The target was WD repeat-containing protein 47-like from Archosauria, in a sequence that may represent a single domain. The binding site combined aromatic and aliphatic side chains on its strands with several more polar loops, and the binder was a nanobody (VHH).

Target sequence: MFFLLGSAVASVAVDPSGRLLATGQEDSSCMLYDIRGGRMVQSYHPHSSDVRSVRFSPGAHYLLTGSYDMKIKVTDLQGDLTKQLPIMVIGEHKDKVIQCRWHTQDLSFLSSSADRTVTLWTYNG

Starting nanobody: QVQLAETGGGLVQPGGARTLSCAASESIVGKFPMGWYRQAPGKPRELVAEISSRGSTFYGDSLKGRFTISRDNAANTVNLQMNNLAPEDTALYYCNALRFTDRGAYNYWGQGTQVTVSS

Predicted structure:
């Protein structure tokens, strides 16, 4: 048994190593859970509306989130997970973000939206 | 504009070792996540190693602890030490840096350096 969250859980992900679980909730929050320690690490609010998609990067250094607030954000997981986490807006659609995903082979990422688009957010510099 | 230049490739015997170096044209080592990728002919590009802006490392599954990524902030370089090389390690090796922005992310890639492990 894990635990009961106080808001509807719209998405869940486990990092590839099996150390962390993340959820996204309809109250705009995300939760990080330490699977091996059996403890919630923290809950934080990266968005201002439903968090519909959460995904770990391959090395679990980052959590990609997509929200009905039309934004795609990245949370930096490389520091102390019990402290305030750095969060960065990395994209915005013209309507609700439905899903976001990392590419399996690099740090490219993409998203789908109610604005009827699929967008690749990684560009050559 | 960030430019990345890889050095250290070449022909190596099985069981051998090699250090690849990636020099950046701007002071970005320690500021952006950086890494090494490789692509063998006819295969998709794969992650070899990543080093975060804070120094945390991650390695691709197939490497079995034979490779080590490190950085030298003073030299503005990211290095890949490769040990016990085998023919399956033959590939074009690319350095990468990723800059997150409020409009997406920008990948910076070097031109690559070829490592060839003779059979």
């Amino acid at each position: 048994m894990f635990f009961l969250l106080g808001s509807a859980v719209a998405s869940v992900a486990v990092d590839p190593s099996g150390r962390l679980l993340a959820t996204g909730q309809e109250d705009s929050s995300c939760m990080l859970y330490d699977i091996r320690g059996g403890r919630m690490v923290q809950s934080y609010h990266p968005h201002s509306s439903d968090v519909r998609s959460v995904r770990f990067s391959p090395g679990a250094h980052y959590l990609l989130t997509g929200s009905y607030d039309m934004k795609i954000k990245v949370t930096d997981l490389q520091g102390d997970l019990t402290k305030q986490l750095p969060i960065m807006v990395i994209g915005e659609h013209k309507d609700k973000v439905i899903q976001c995903r990392w590419h399996t082979q690099d740090l490219s990422f993409l998203s789908s939206s109610a604005d009827r688009t699929v967008t690749l957010w990684t560009y050559n510099g | 504009q960030v430019q990345l230049a890889e050095t250290g490739g070449g022909l190596v015997q099985p069981g051998g070792a090699r250090t690849l170096s990636c020099a950046a044209s701007e002071s970005i080592v320690g500021k952006f996540p950086m890494g090494w990728y490789r692509q063998a002919p006819g295969k998709p590009r794969e992650l070899v190693a990543e080093i975060s802006s804070r120094g945390s490392t991650f390695y691709g599954d197939s490497l079995k602890g034979r490779f080590t990524i490190s950085r030298d902030n003073a030299a503005n370089t990211v290095n890949l030490q490769m040990n016990n090389l085998a023919p399956e390690d033959t590939a074009l090796y690319y350095c990468n840096a990723l800059r997150f922005t409020d409009r997406g992310a920008y990948n910076y890639w070097g031109q690559g350096t070829q490592v060839t492990v003779s059979s």

Initially, the nanobody's CDR2 loop lay against target P58, G59, H61 and Q78, while CDR3 covered a hydrophobic patch around target Y62 and ran alongside the target's C-terminal segment. All structures and effects on binding were computed rather than measured, and may be mistaken. Each candidate was made from, and compared with, the best design so far, called the template. Mutations always refer to the nanobody.

## Candidate 1: P33V/S56R

P33 in CDR1 had rested against target Y62, and S56 in CDR2 had hydrogen-bonded to target H61. Together, P33V/S56R was predicted to boost binding greatly, and this candidate became the template.

In a shifted pose, V33 reached target H61 and Q78 as well as Y62, while R56 lay against target R19 despite their like charges. Nanobody E50 and F58 also gained contacts, although some were lost elsewhere. A closer fit around target H61 may explain the gain, but neither mutation could be credited alone.

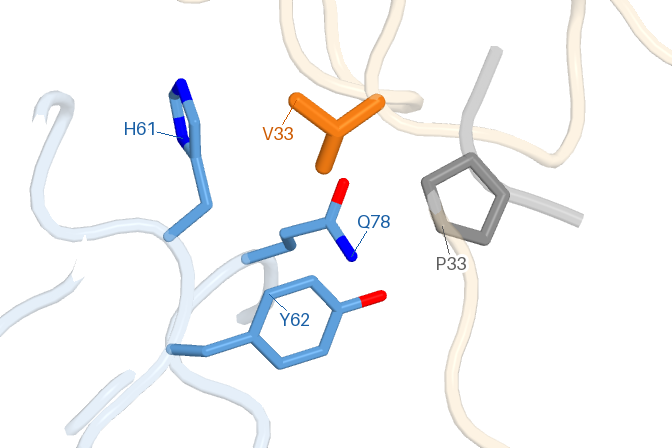
P33V beside target H61, Y62 and Q78, with the old side chain in gray, the new one in orange and target residues in blue. Each close-up shows one of several predicted models, with close polar atoms joined by dashes; the description keeps to bonds found in a majority of the models.

## Candidate 2: R54L/F100N

R54L replaced a CDR2 arginine touching target Q78, and F100N replaced the CDR3 ring seated among target Y62, V74, I90, W102 and Y123. The pair was computed to be highly unfavorable, and no reliable pose emerged. A small polar amide probably suited the hydrophobic patch poorly, although R54L may have contributed.

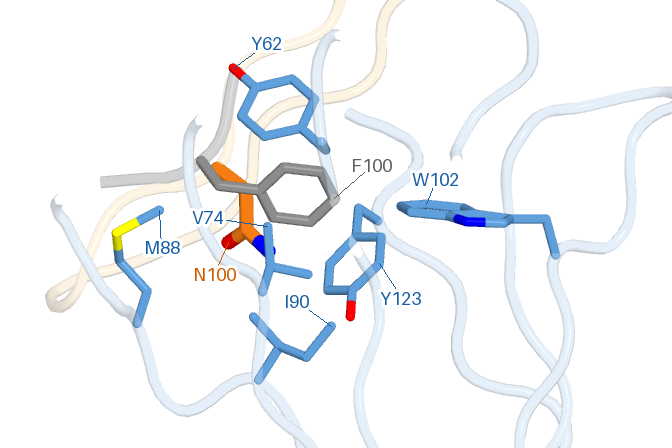
F100N, overlaid on the template's pose, with target Y62, V74, M88, I90, W102 and Y123.

## Candidate 3: R56Q/T101L

R56Q/T101L changed the arginine next to target R19 and a CDR3 threonine that grazed target M88. This candidate was expected to be a weaker binder.

Q56 only brushed target H61, and L101 made marginal contact with target M88, V89 and I90. CDR3 gained hydrogen bonds to the backbone of target V89, but the F100 backbone lost its bond to target Y62, suggesting a less suitable seating of the loop.

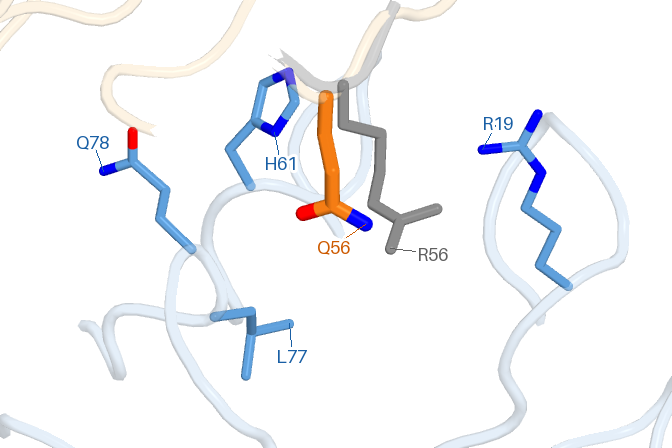
R56Q with target R19, H61, L77 and Q78.

## Candidate 4: F100Y

F100Y added a hydroxyl to the ring lying against target Y62, V74, I90, W102 and Y123. The mutation was predicted to be damaging. Y100 kept these neighbors, reached target M88 and hydrogen-bonded to target Y123, but its backbone bond to target Y62 disappeared. Accommodating a polar group in this patch may have cost more than the new contacts returned.

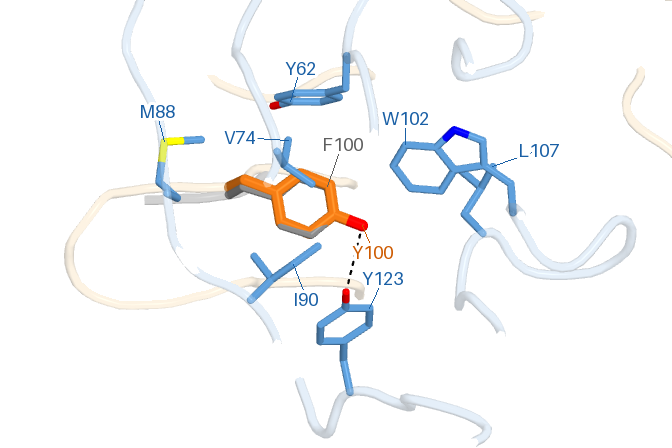
F100Y among target Y62, V74, M88, I90, W102 and Y123.

## Candidate 5: F58Y

In CDR2, F58 had covered target P16, S17, P58 and G59. F58Y was predicted to be tolerated, with essentially no change in binding, and the template was retained. Tyrosine touched the same residues, so its hydroxyl appeared neither to help nor to interfere.

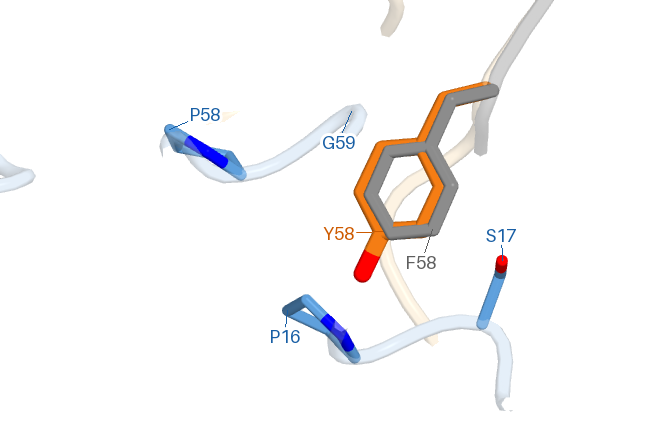
F58Y with target P16, S17, P58 and G59.

## Candidate 6: R56N

R56N substituted a short, neutral amide for the arginine alongside target R19. The computed effect was neutral, and the mutation was not kept. N56 only skimmed target H61 and Q78, so relief of charge repulsion may have offset lost packing. This tolerance hinted that losing the arginine did not by itself explain candidate 3.

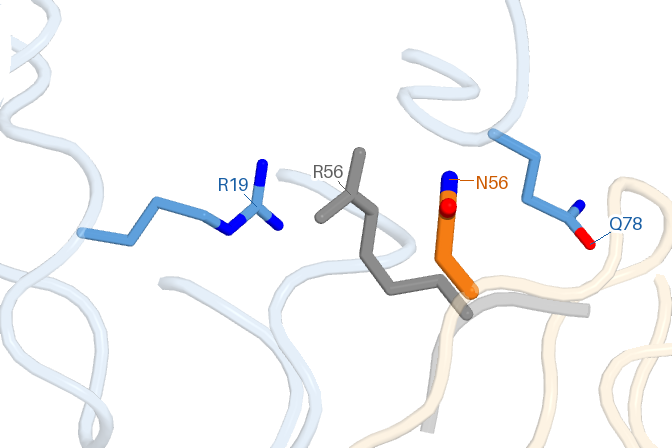
R56N with target R19 and Q78.

## Candidate 7: E50L

E50L removed a CDR2 carboxylate that hydrogen-bonded to target H61 and the backbone of target G59. It was predicted to diminish binding. Leucine still leaned on target H61, but its side chain could form no hydrogen bonds, and new ones from nanobody R56 and N107 apparently did not compensate. The target loop seemed to need a polar partner here.

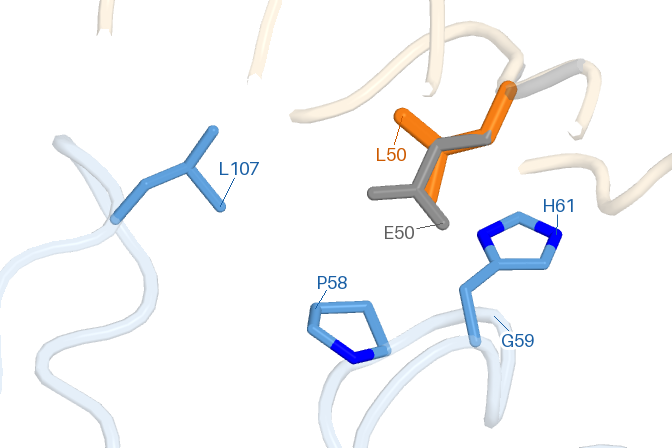
E50L with target P58, G59, H61 and L107.

## Candidate 8: S53N

S53N altered a CDR2 serine that bonded to target Q78 through side chain and backbone. Predicted binding stayed about the same, and so the template stood. N53 preserved the backbone hydrogen bond and exchanged the side-chain bond for packing against that glutamine, plausibly an even trade.

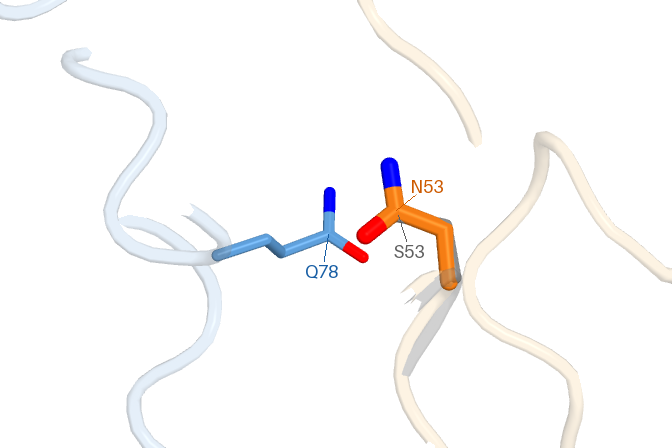
S53N beside target Q78.

## Candidate 9: F100L

F100L put a smaller aliphatic side chain in place of the ring contacting target Y62, V74, I90, W102 and Y123. The result was expected to be a much weaker binder. Leucine retained the backbone hydrogen bond and most of the packing, but no longer reached target I90. Hydrophobicity alone thus seemed insufficient, and the patch probably required the reach and flat face of phenylalanine.

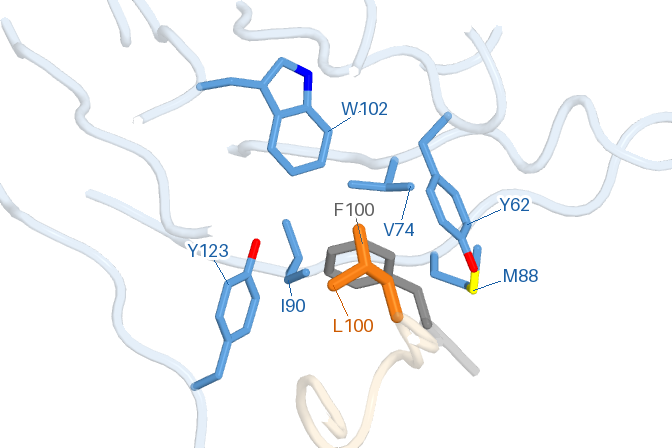
F100L among target Y62, V74, M88, I90, W102 and Y123.

## Candidate 10: L98V

L98V shortened a CDR3 side chain that bridged target Y62 and L107. This was computed to be unfavorable. Valine held on to target L107 but lost Y62, which likely left a gap in the hydrophobic packing.

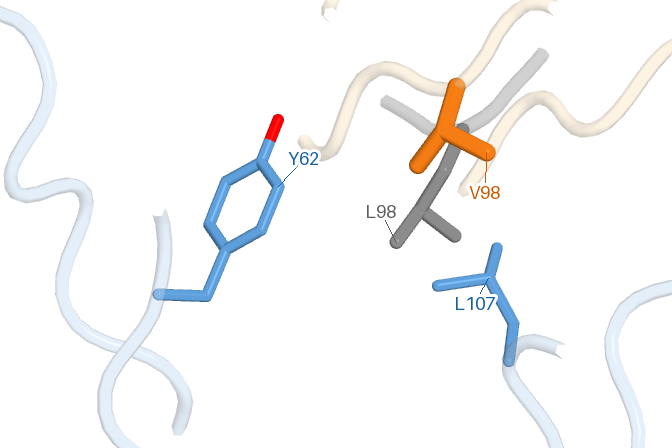
L98V with target Y62 and L107.

## Candidate 11: N96G/L98V

Here L98V, at the leucine spanning target Y62 and L107, was joined by N96G, at a CDR3 asparagine in glancing contact with target L107. The combination was predicted to be severely damaging.

V98 again lost target Y62, and packing by nanobody V33, E50 and R56 also receded. Because the loss exceeded that of L98V alone, N96G appeared to add harm, perhaps by making the base of CDR3 more flexible. Its own faint contact was unchanged and offered no explanation.

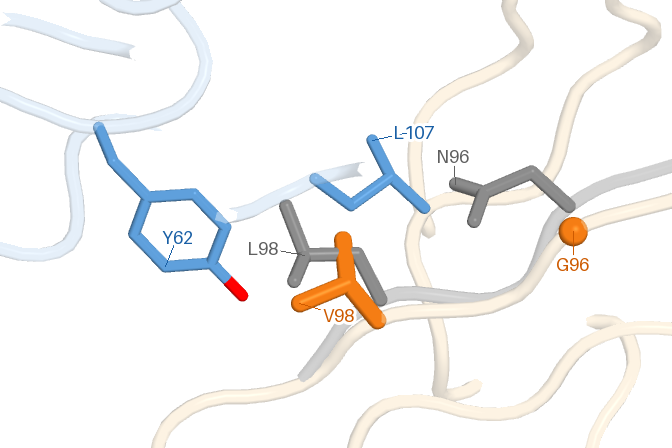
N96G/L98V with target Y62 and L107.

## Candidate 12: S53D/L98Q

S53D/L98Q placed a charge at the serine bonded to target Q78 and an amide at the leucine touching target Y62 and L107. It was predicted to diminish binding sharply, and the nanobody could not be placed with confidence. Glutamine may have been a poor match for those hydrophobic neighbors, but its effect could not be separated from that of S53D.

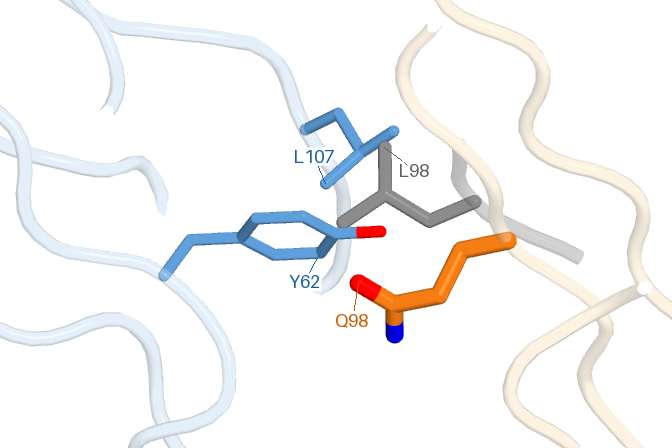
L98Q with target Y62 and L107.

## Candidate 13: F58N

F58N removed the ring spread over target P16, S17, P58 and G59. The mutation was predicted to be tolerated but brought no gain, and was not adopted. N58 hydrogen-bonded to target R19 and the backbone of target G59, while nanobody E50 lost its own bond to that glycine. Polar contacts could apparently stand in for aromatic packing on these loops.

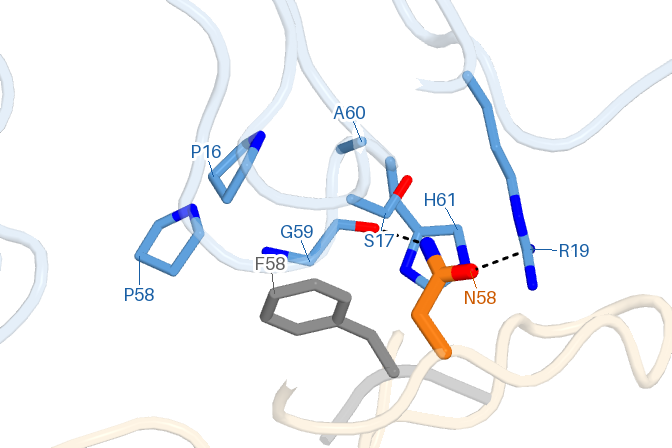
F58N with target P16, S17, R19, P58 and G59.

## Candidate 14: S52Y/S53T

S52Y/S53T enlarged adjacent CDR2 serines, the first nestled against target H61 and Q78 and the second hydrogen-bonded to Q78. A far weaker binder was expected, and no dependable pose was found. Tyrosine may have been too bulky for the space at position 52, though a contribution from the branched threonine could not be excluded.

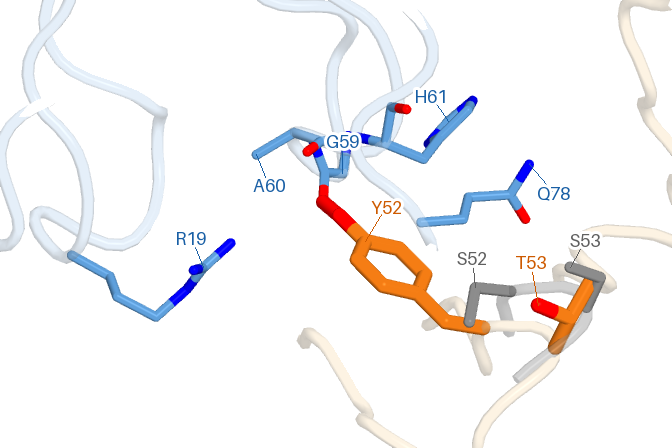
S52Y/S53T with target R19, G59, A60, H61 and Q78.

## Candidate 15: F100E

F100E exchanged the ring amid target Y62, V74, I90, W102 and Y123 for a carboxylate. The change was computed to be strongly unfavorable and left the pose uncertain. Glutamate would likely both forfeit the aromatic packing and pay heavily to shed water in nonpolar surroundings.

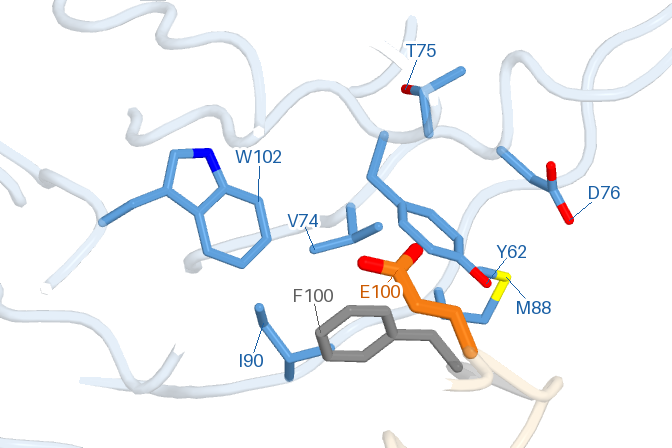
F100E, overlaid on the template's pose, with target Y62, V74, D76, M88, I90 and W102.

## Candidate 16: E50N

E50N shortened and neutralized the glutamate bonded to target H61 and the backbone of target G59. It was predicted to be advantageous and was carried into the template.

N50 kept a hydrogen bond to target H61 and switched its backbone partner to target P58. Nanobody R56 also bonded to the backbone of target A60, and framework R45 met target Q105. Set beside E50L, this suggested that hydrogen bonding mattered here while the negative charge was dispensable.

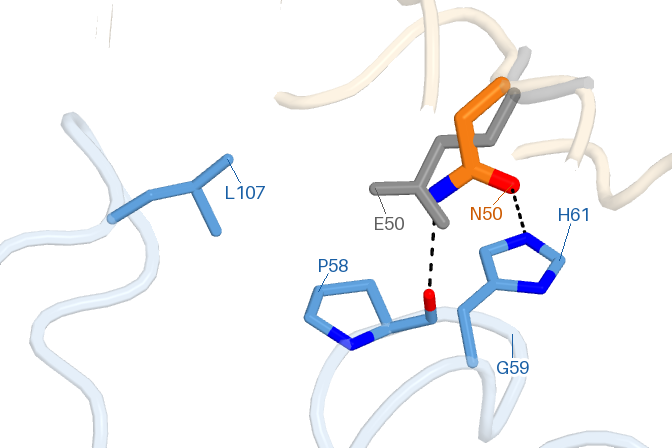
E50N with target P58, G59, H61 and L107.

## Candidate 17: F100Y/A105T

F100Y/A105T modified the phenylalanine in the hydrophobic patch and a CDR3 alanine, both of which touched target Y123. The pair was predicted to be very damaging, with no trustworthy pose. F100Y alone had cost less on the previous template, so added bulk around target Y123 may have compounded the harm, although the different template limited the comparison.

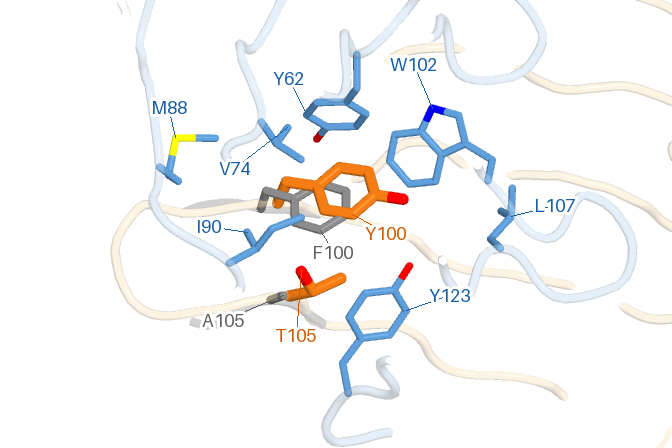
F100Y/A105T, overlaid on the template's pose, with target Y62, V74, I90, W102 and Y123.

## Final design and preferences of the site

The best design was candidate 16, carrying P33V/E50N/S56R. It was expected to be a much stronger binder than the starting nanobody, and its interface was modelled with confidence.

Final nanobody: QVQLAETGGGLVQPGGARTLSCAASESIVGKFVMGWYRQAPGKPRELVANISSRGRTFYGDSLKGRFTISRDNAANTVNLQMNNLAPEDTALYYCNALRFTDRGAYNYWGQGTQVTVSS

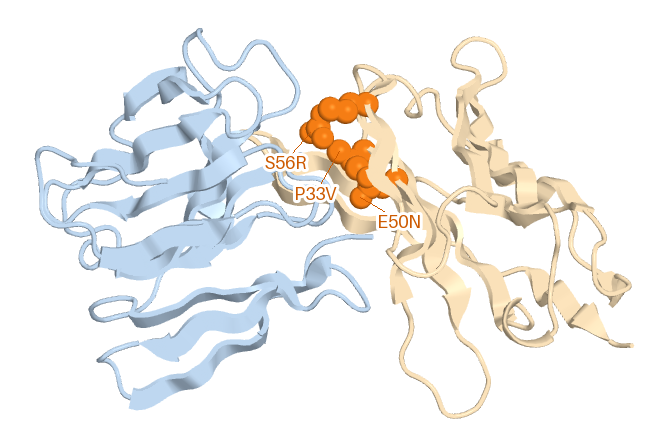
The final complex, with the target in pale blue, the nanobody in pale orange and the P33V/E50N/S56R side chains as orange spheres.

The predictions favored a hydrophobic CDR3 anchor, with phenylalanine at nanobody position 100 against target Y62, V74, I90, W102 and Y123, and leucine at position 98 reaching target Y62, L107 and Y123. Even conservative replacements at these positions were computed to be unfavorable.

Against the target's loops, the preference was for a neutral hydrogen-bonding residue at position 50, where asparagine engaged target P58 and H61. Valine at 33 and arginine at 56 were favored as a pair, although asparagine served about equally at 56. Position 58 accepted phenylalanine, tyrosine or asparagine, and position 53 accepted serine or asparagine.

The predictions argued against a smaller, more polar or charged residue at 100, a shorter one at 98 and a nonpolar one at 50. On the less direct evidence of paired mutations, they also favored keeping positions 52 and 105 small, keeping 98 nonpolar and avoiding glycine at 96.